Biochemist: The target is a bacterial archease: MMKKKYEFINHTADVGIKVWGESLESLFENAAYSMFDILTELDKVKVKESLGVEIEGERTDELLADWLRNLLYKFNGEGYLLREFNIEKISKKGLKAKVGGEKLDLSRHTLRTEIKAVTYHGLEVKKTGQGYEAQIIFDI

The starting nanobody is: QLQLVESGGGLVQAGGSLRLSCTASGSKNNMGWFRQGPGKEREFVAYIIRGSGRTYYADSVKGRFTISRDNAKNTLYLQMNSLKSEDTAVYYCAAVPGILLPGAVWGKGTRVTVSS

Here is the predicted structure of the unmutated complex.
Amino acid sequence: MMKKKYEFINHTADVGIKVWGESLESLFENAAYSMFDILTELDKVKVKESLGVEIEGERTDELLADWLRNLLYKFNGEGYLLREFNIEKISKKGLKAKVGGEKLDLSRHTLRTEIKAVTYHGLEVKKTGQGYEAQIIFDI
Amino acid sequence: QLQLVESGGGLVQAGGSLRLSCTASGSKNNMGWFRQGPGKEREFVAYIIRGSGRTYYADSVKGRFTISRDNAKNTLYLQMNSLKSEDTAVYYCAAVPGILLPGAVWGKGTRVTVSS
């Protein structure tokens, strides 16, 4: 069975998720997957293009938020639906990644929940016995 | 229970205009219009996001069609101007339920025929 990547948490006005990963890299990858799975039916998104992502930052929780914000802008500003996420390097100085997907095509894609922003509210990356987990609150 | 009822289809001459309506019972969903022409697959026409009101259009209709929504009446509209014979199709209203719900809910459709 596939290991659960995320689950919804109770929140009255926004959408909150808890995300897991065996490493920081997989945590960031699963967080990105989760965000796009909220936005759309990810199984309908094909990988036709690859985009490079580089983000500077020192704090892991802020880096996670900035990672998700960068990707959210690729959708909101540039029309990309992304489904493939590969963190090439993550360190105290930032991250480098490649992401893959395609431009929105409403003949094939369904837009579900709008995400206005990734918030810092309740944002926390924790090391656990089995890896890492994070809580993320989206403004919808 | 979400239900969608389309109206406003009919026969119109090329260059004319038509306005489609879709009444949705209690809908707080993203909504859109799709169409299926003779012998063709169903294709996207226009879409509107519930919260932001952001709109999307297929390239083939951009500048000619306008999607809009009247939240007080729970009604979605498609204003179709400068109609062409290739716009002939059955037009479907669709609503996308919110987070965690299965895919779109569809109306039964309304036929638009554009004559030369």
């Amino acid at each position: 069975m596939m290991k659960k990547k995320y689950e919804f948490i109770n929140h009255t006005a926004d959408v909150g998720i808890k995300v897991w990963g065996e490493s920081l890299e997989s945590l960031f990858e699963n967080a990105a997957y989760s965000m796009f799975d909220i936005l759309t039916e990810l199984d309908k998104v094909k990988v036709k293009e690859s985009l490079g992502v580089e983000i500077e930052g020192e704090r892991t929780d802020e880096l996670l938020a900035d990672w998700l914000r960068n990707l959210l802008y690729k959708f909101n500003g540039e029309g990309y639906l992304l489904r493939e996420f590969n963190i090439e390097k993550i360190s105290k100085k930032g991250l480098k990644a490649k992401v893959g997907g395609e431009k929105l095509d409403l003949s094939r894609h369904t837009l579900r929940t709008e995400i206005k922003a990734v918030t810092y509210h309740g944002l926390e990356v924790k090391k656990t016995g089995q890896g890492y987990e994070a809580q993320i609150i989206f403004d919808i | 229970q979400l239900q969608l009822v389309e109206s406003g289809g009919g026969l119109v001459q090329a260059g004319g205009s038509l306005r489609l309506s879709c009444t949705a019972s209690g809908s707080k969903n993203n909504m859109g219009w799709f169409r299926q022409g003779p012998g063709k697959e169903r294709e996207f026409v226009a879409y509107i996001i519930r919260g932001s009101g952001r709109t999307y259009y297929a390239d083939s209709v951009k500048g000619r069609f306008t999607i809009s929504r009247d939240n007080a009446k729970n009604t979605l509209y498609l204003q179709m101007n400068s109609l062409k014979s290739e716009d002939t199709a059955v037009y479907y209203c669709a609503a996308v339920p919110g987070i965690l719900l299965p895919g779109a809910v569809w109306g039964k459709g309304t036929r638009v025929t554009v004559s030369s």

Numbering each chain sequentially, how does the binder sit?

Structural biologist: It gathers around the target loop from L104 to E114. Binder F44, Y47, I49, Y56 and V96 pack against that loop, while N30, Y47 and S52 hydrogen-bond to it. Binder I99 and L100 reach a hydrophobic patch around target F8. All structures and binding effects here are computed, not measured, and may be mistaken.

Biochemist: I only have budget for substitutions that improve binding. Does P102S qualify?

Structural biologist: It doesn't; predicted binding goes down. Binder P102 has no steady target contact, so lost contacts don't explain why the variant cannot be placed reliably. The starting design remains the parent.

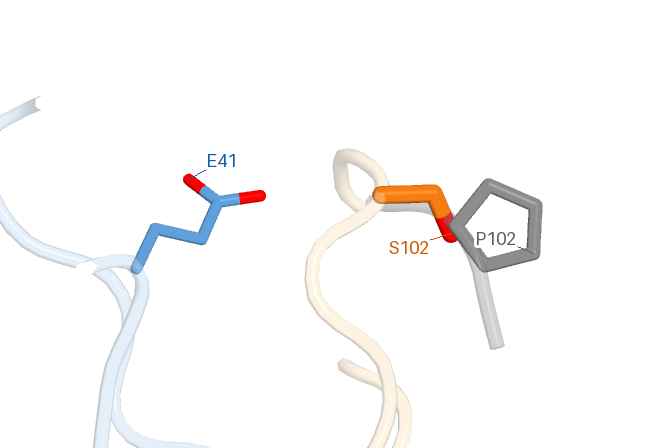
P102S overlaid on the parent's pose near target E41, with the old side chain gray, the new one orange and target residues blue. The close-ups each come from a single predicted structure, whose polar contacts are dashed; a bond that most other predictions lack is treated as absent in the text.

Biochemist: How's binding affected by I49L?

Structural biologist: Positively, in the prediction. Both side chains rest against target L111 and E114. Leucine branches farther from the backbone and may fit that surface more comfortably. This becomes the parent.

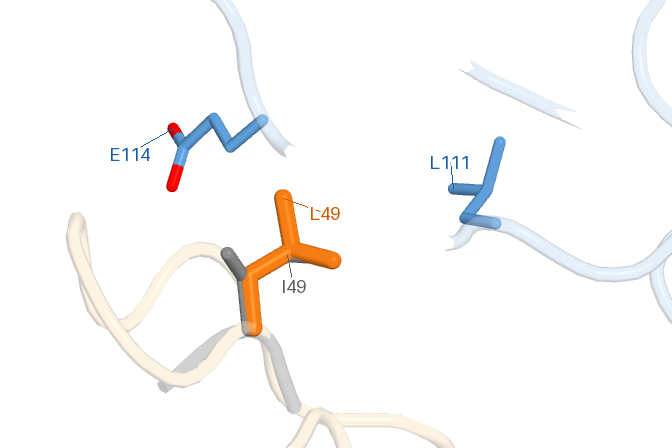
I49L beside target L111 and E114.

Biochemist: Describe the change in predicted affinity from G98D/I99Y.

Structural biologist: Predicted affinity rises. Binder G98 has no steady contact, and D98 only grazes target T113. Binder I99 packs against target F8 and I38, whereas Y99 covers F8, V15 and T113. An aromatic ring may suit this patch, but neither substitution can be credited alone. Both carry forward.

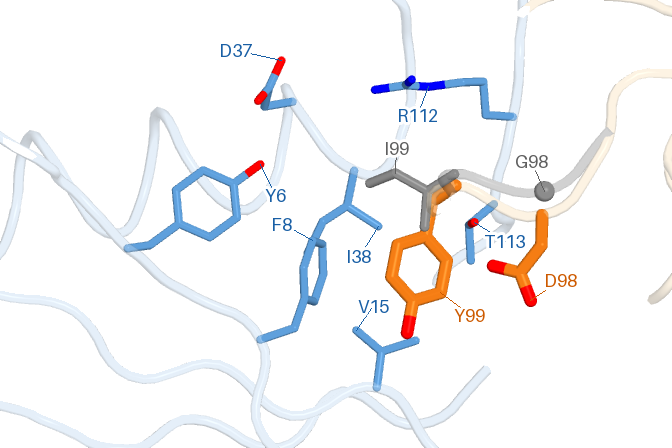
G98D/I99Y with target F8, V15, I38 and T113 among the surrounding residues.

Biochemist: Classify binding after K28T as increased, decreased or unchanged.

Structural biologist: Increased, as modelled. Neither residue steadily touches the target. Elsewhere, the backbone of binder G103 gains a hydrogen bond to target E41, and binder V96 leaves target T110, so the effect may be indirect. T28 joins the parent.

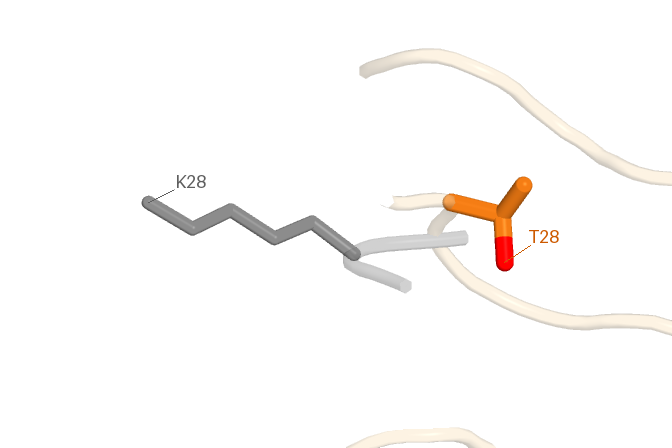
K28T with the old binder overlaid on the new pose and no target residue close enough to draw.

Biochemist: How does N30I alter the interaction?

Structural biologist: The predicted interaction is greatly diminished. Binder N30 hydrogen-bonds to the backbone of target L111 and R112. Isoleucine's side chain cannot, which may be why no reliable pose emerges. N30 stays.

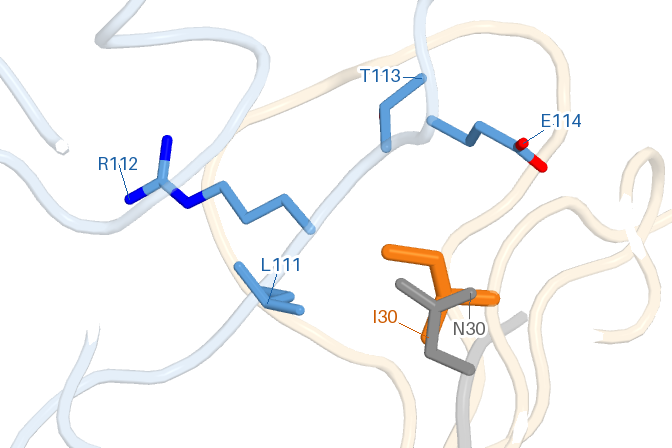
N30I beside target L111, R112, T113 and E114.

Biochemist: Is L100V an upgrade over the parent?

Structural biologist: No, it's predicted to be a sideways move. Valine meets target F8 as leucine does, although binder Y99 loses its packing against target V15 and T113. A smaller hydrophobic residue seems tolerated, but L100 stays.

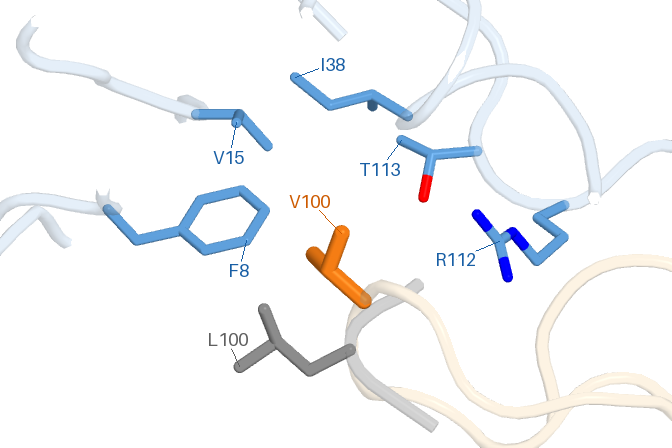
L100V with target F8, V15, I38, R112 and T113.

Biochemist: Does Y56R earn a place in my budget?

Structural biologist: It doesn't; predicted binding drops sharply. Binder Y56 lies against target L104, L106 and L111, and the arginine variant has no dependable pose. Three leucines probably make a poor home for a charge. The parent stands.

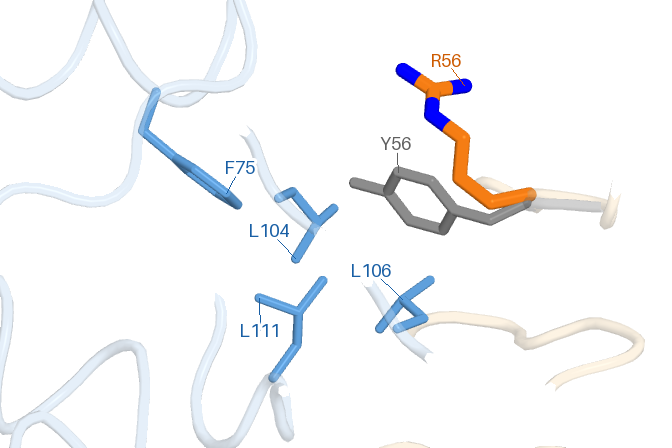
Y56R overlaid on the parent's pose near target F75, L104, L106 and L111.

Biochemist: How's binding affected by S52K?

Structural biologist: Very negatively, by prediction. Binder S52 hydrogen-bonds to target E114 through both backbone and side chain, while lysine hardly touches it despite the opposite charge. New hydrogen bonds from binder N29 and G51 to target R112 and E114, respectively, apparently cannot compensate. S52 stays.

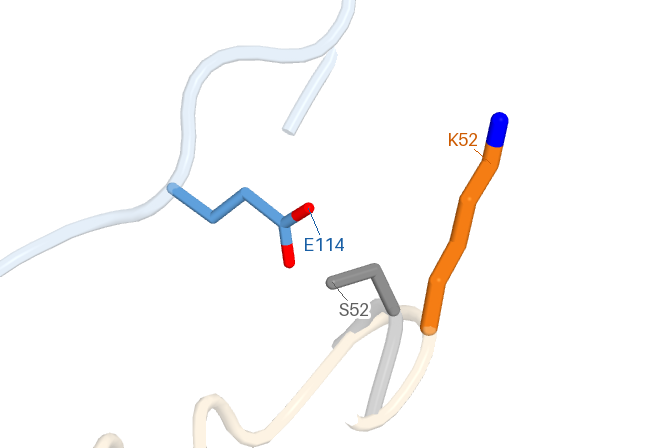
S52K beside target E114.

Biochemist: What happens to predicted affinity with N30K/Y99N?

Structural biologist: Predicted affinity falls steeply. In the parent, N30 bonds to the target backbone, and Y99 packs against target F8, V15 and T113, with a backbone hydrogen bond to R112. The variant cannot be placed with confidence, and this step doesn't separate the two effects. Neither substitution is kept.

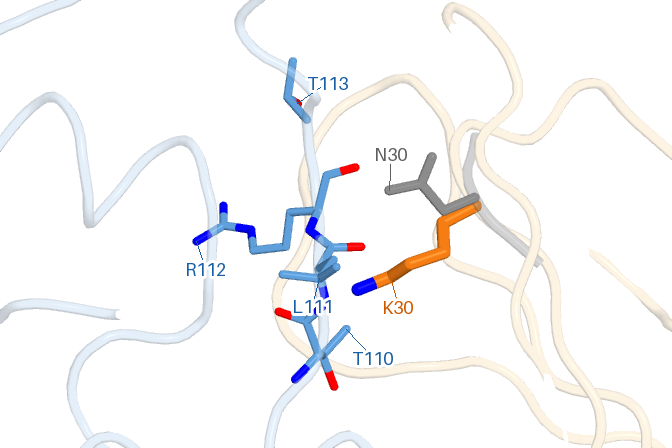
N30K overlaid on the parent's pose near target T110, L111, R112 and T113.

Biochemist: Is binding increased, decreased or unchanged with L100Y?

Structural biologist: Essentially unchanged, as computed. Tyrosine keeps leucine's contact with target F8, suggesting room for a ring but no reward for it. The parent keeps L100.

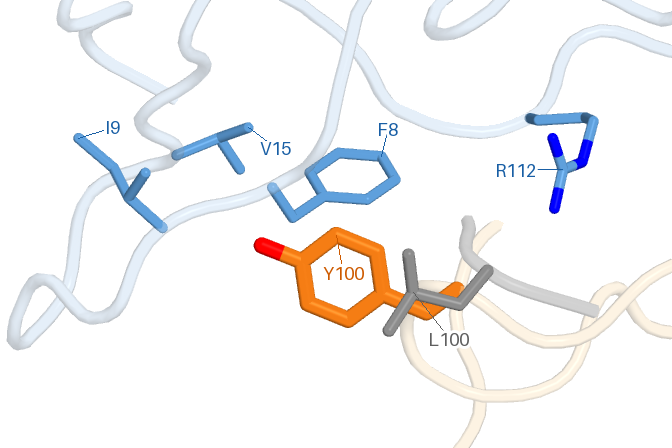
L100Y with target F8, I9, V15 and R112.

Biochemist: State how Y47L/L49H alters the interaction.

Structural biologist: The modelled interaction is much diminished. Binder Y47 packs against target L106 and hydrogen-bonds to the L111 backbone, while binder L49 meets target L111 and E114. The variant has no trustworthy pose. Losing the hydroxyl, putting polar histidine against leucine, or both could be responsible. The pair is dropped.

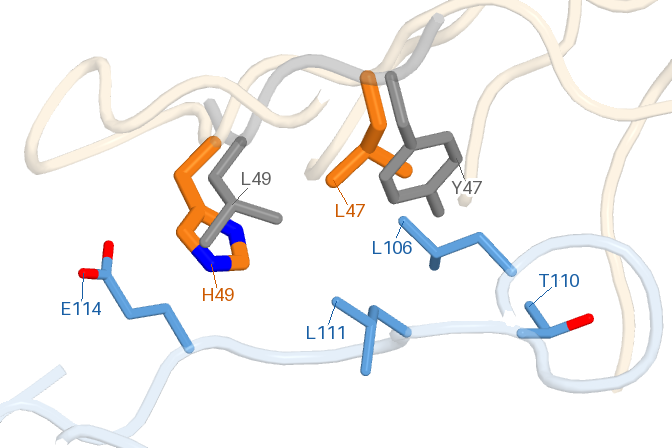
Y47L/L49H with target L106, T110, L111 and E114.

Biochemist: Is N30W an upgrade?

Structural biologist: No, it's a large predicted downgrade, with no convincing pose. Bulky tryptophan probably cannot reproduce the small amide's bonds to the backbone of target L111 and R112. N30 remains.

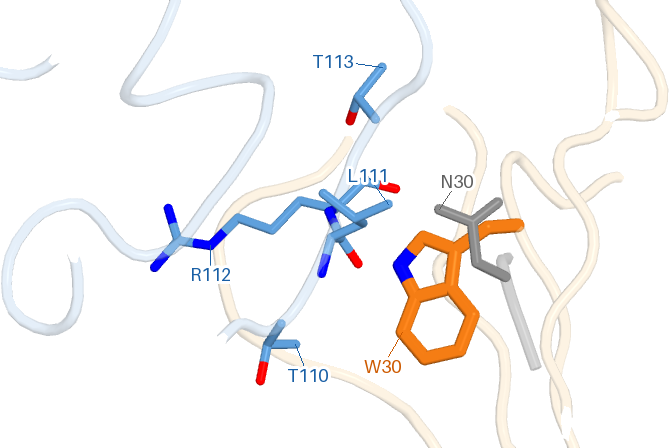
N30W beside target T110, L111, R112 and T113.

Biochemist: Does V96Q/Y99A qualify for the budget?

Structural biologist: It doesn't; computed binding goes far down. Binder Q96 packs against target R112 as valine does. Binder A99 has only a backbone hydrogen bond to target T113, replacing tyrosine's packing and its bond to R112. Losing the ring plausibly hurts, but glutamine may contribute. Neither carries forward.

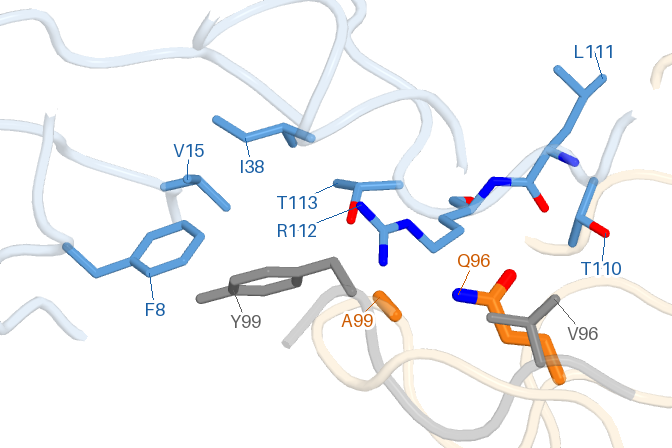
V96Q/Y99A with nearby target residues including F8, V15, R112 and T113.

Biochemist: How's binding affected by Y56F?

Structural biologist: It isn't, really, in the prediction. Phenylalanine keeps the contacts with target L104, L106 and L111, though binder R54 loses its hydrogen bond to the backbone of target N76. The ring seems to matter more than the hydroxyl. Y56 stays.

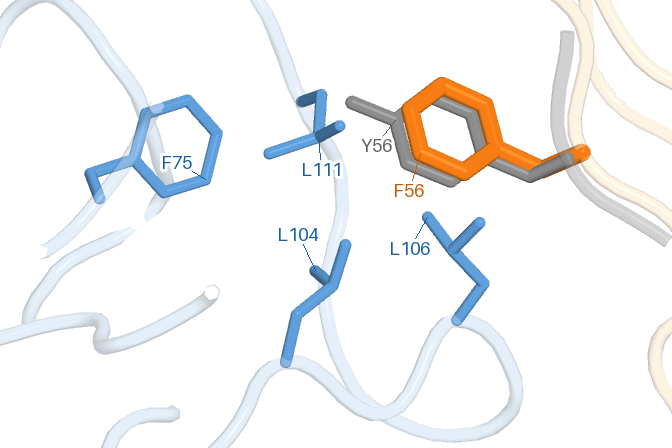
Y56F with target F75, L104, L106 and L111.

Biochemist: Describe the change in predicted affinity from P102S on the current parent.

Structural biologist: Predicted affinity rises greatly, and S102 is kept. Proline brushes target E41, whereas serine brushes R112. Binder L100 takes over from Y99 against target V15 and T113, binder N29 gains a hydrogen bond to the target R112 backbone, and binder G103 loses its bond to target E41. Removing proline's constraint may let the loop resettle. The same substitution is unfavorable in the starting design, so its benefit appears to depend on one or more of those carried forward since.

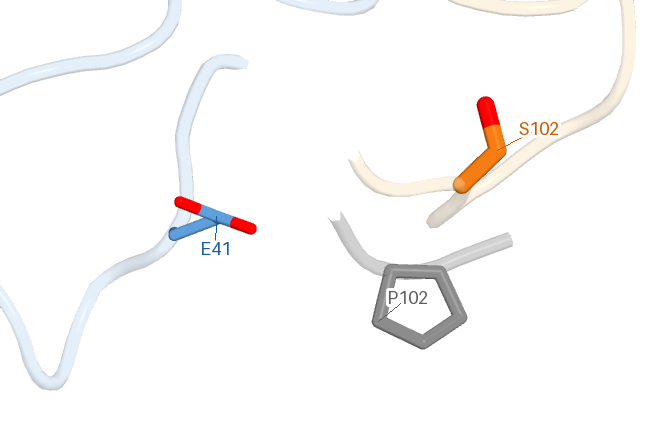
P102S near target E41.

Biochemist: Which design ranks best overall?

Structural biologist: The one carrying K28T/I49L/G98D/I99Y/P102S, which has a confidently modelled interface and far better predicted binding than the start: QLQLVESGGGLVQAGGSLRLSCTASGSTNNMGWFRQGPGKEREFVAYILRGSGRTYYADSVKGRFTISRDNAKNTLYLQMNSLKSEDTAVYYCAAVPDYLLSGAVWGKGTRVTVSS

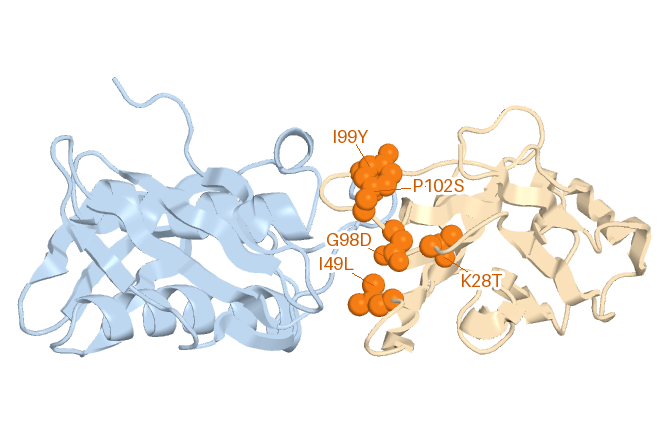
The final complex, with the target pale blue, the binder pale orange and side chains that differ from the start as orange spheres.

Biochemist: What does this target want from a binder?

Structural biologist: The predictions favor hydrophobic cover for its loop leucines: an aromatic ring at binder position 56, leucine at 49, and F44 and Y47 alongside. They also favor compact hydrogen-bonding residues, with binder N30 facing the backbone of target L111 and R112, and binder S52 facing target E114.

Binder L100 and L101 cover target F8 in the final model, and position 100 tolerates valine or tyrosine in an earlier parent. T28 and the D98/Y99 pair are favored, with serine at 102 once the other substitutions are present. The predictions argue against arginine at 56, lysine at 52, hydrophobic or bulky replacements for N30, and the pairs Y47L/L49H, N30K/Y99N and V96Q/Y99A.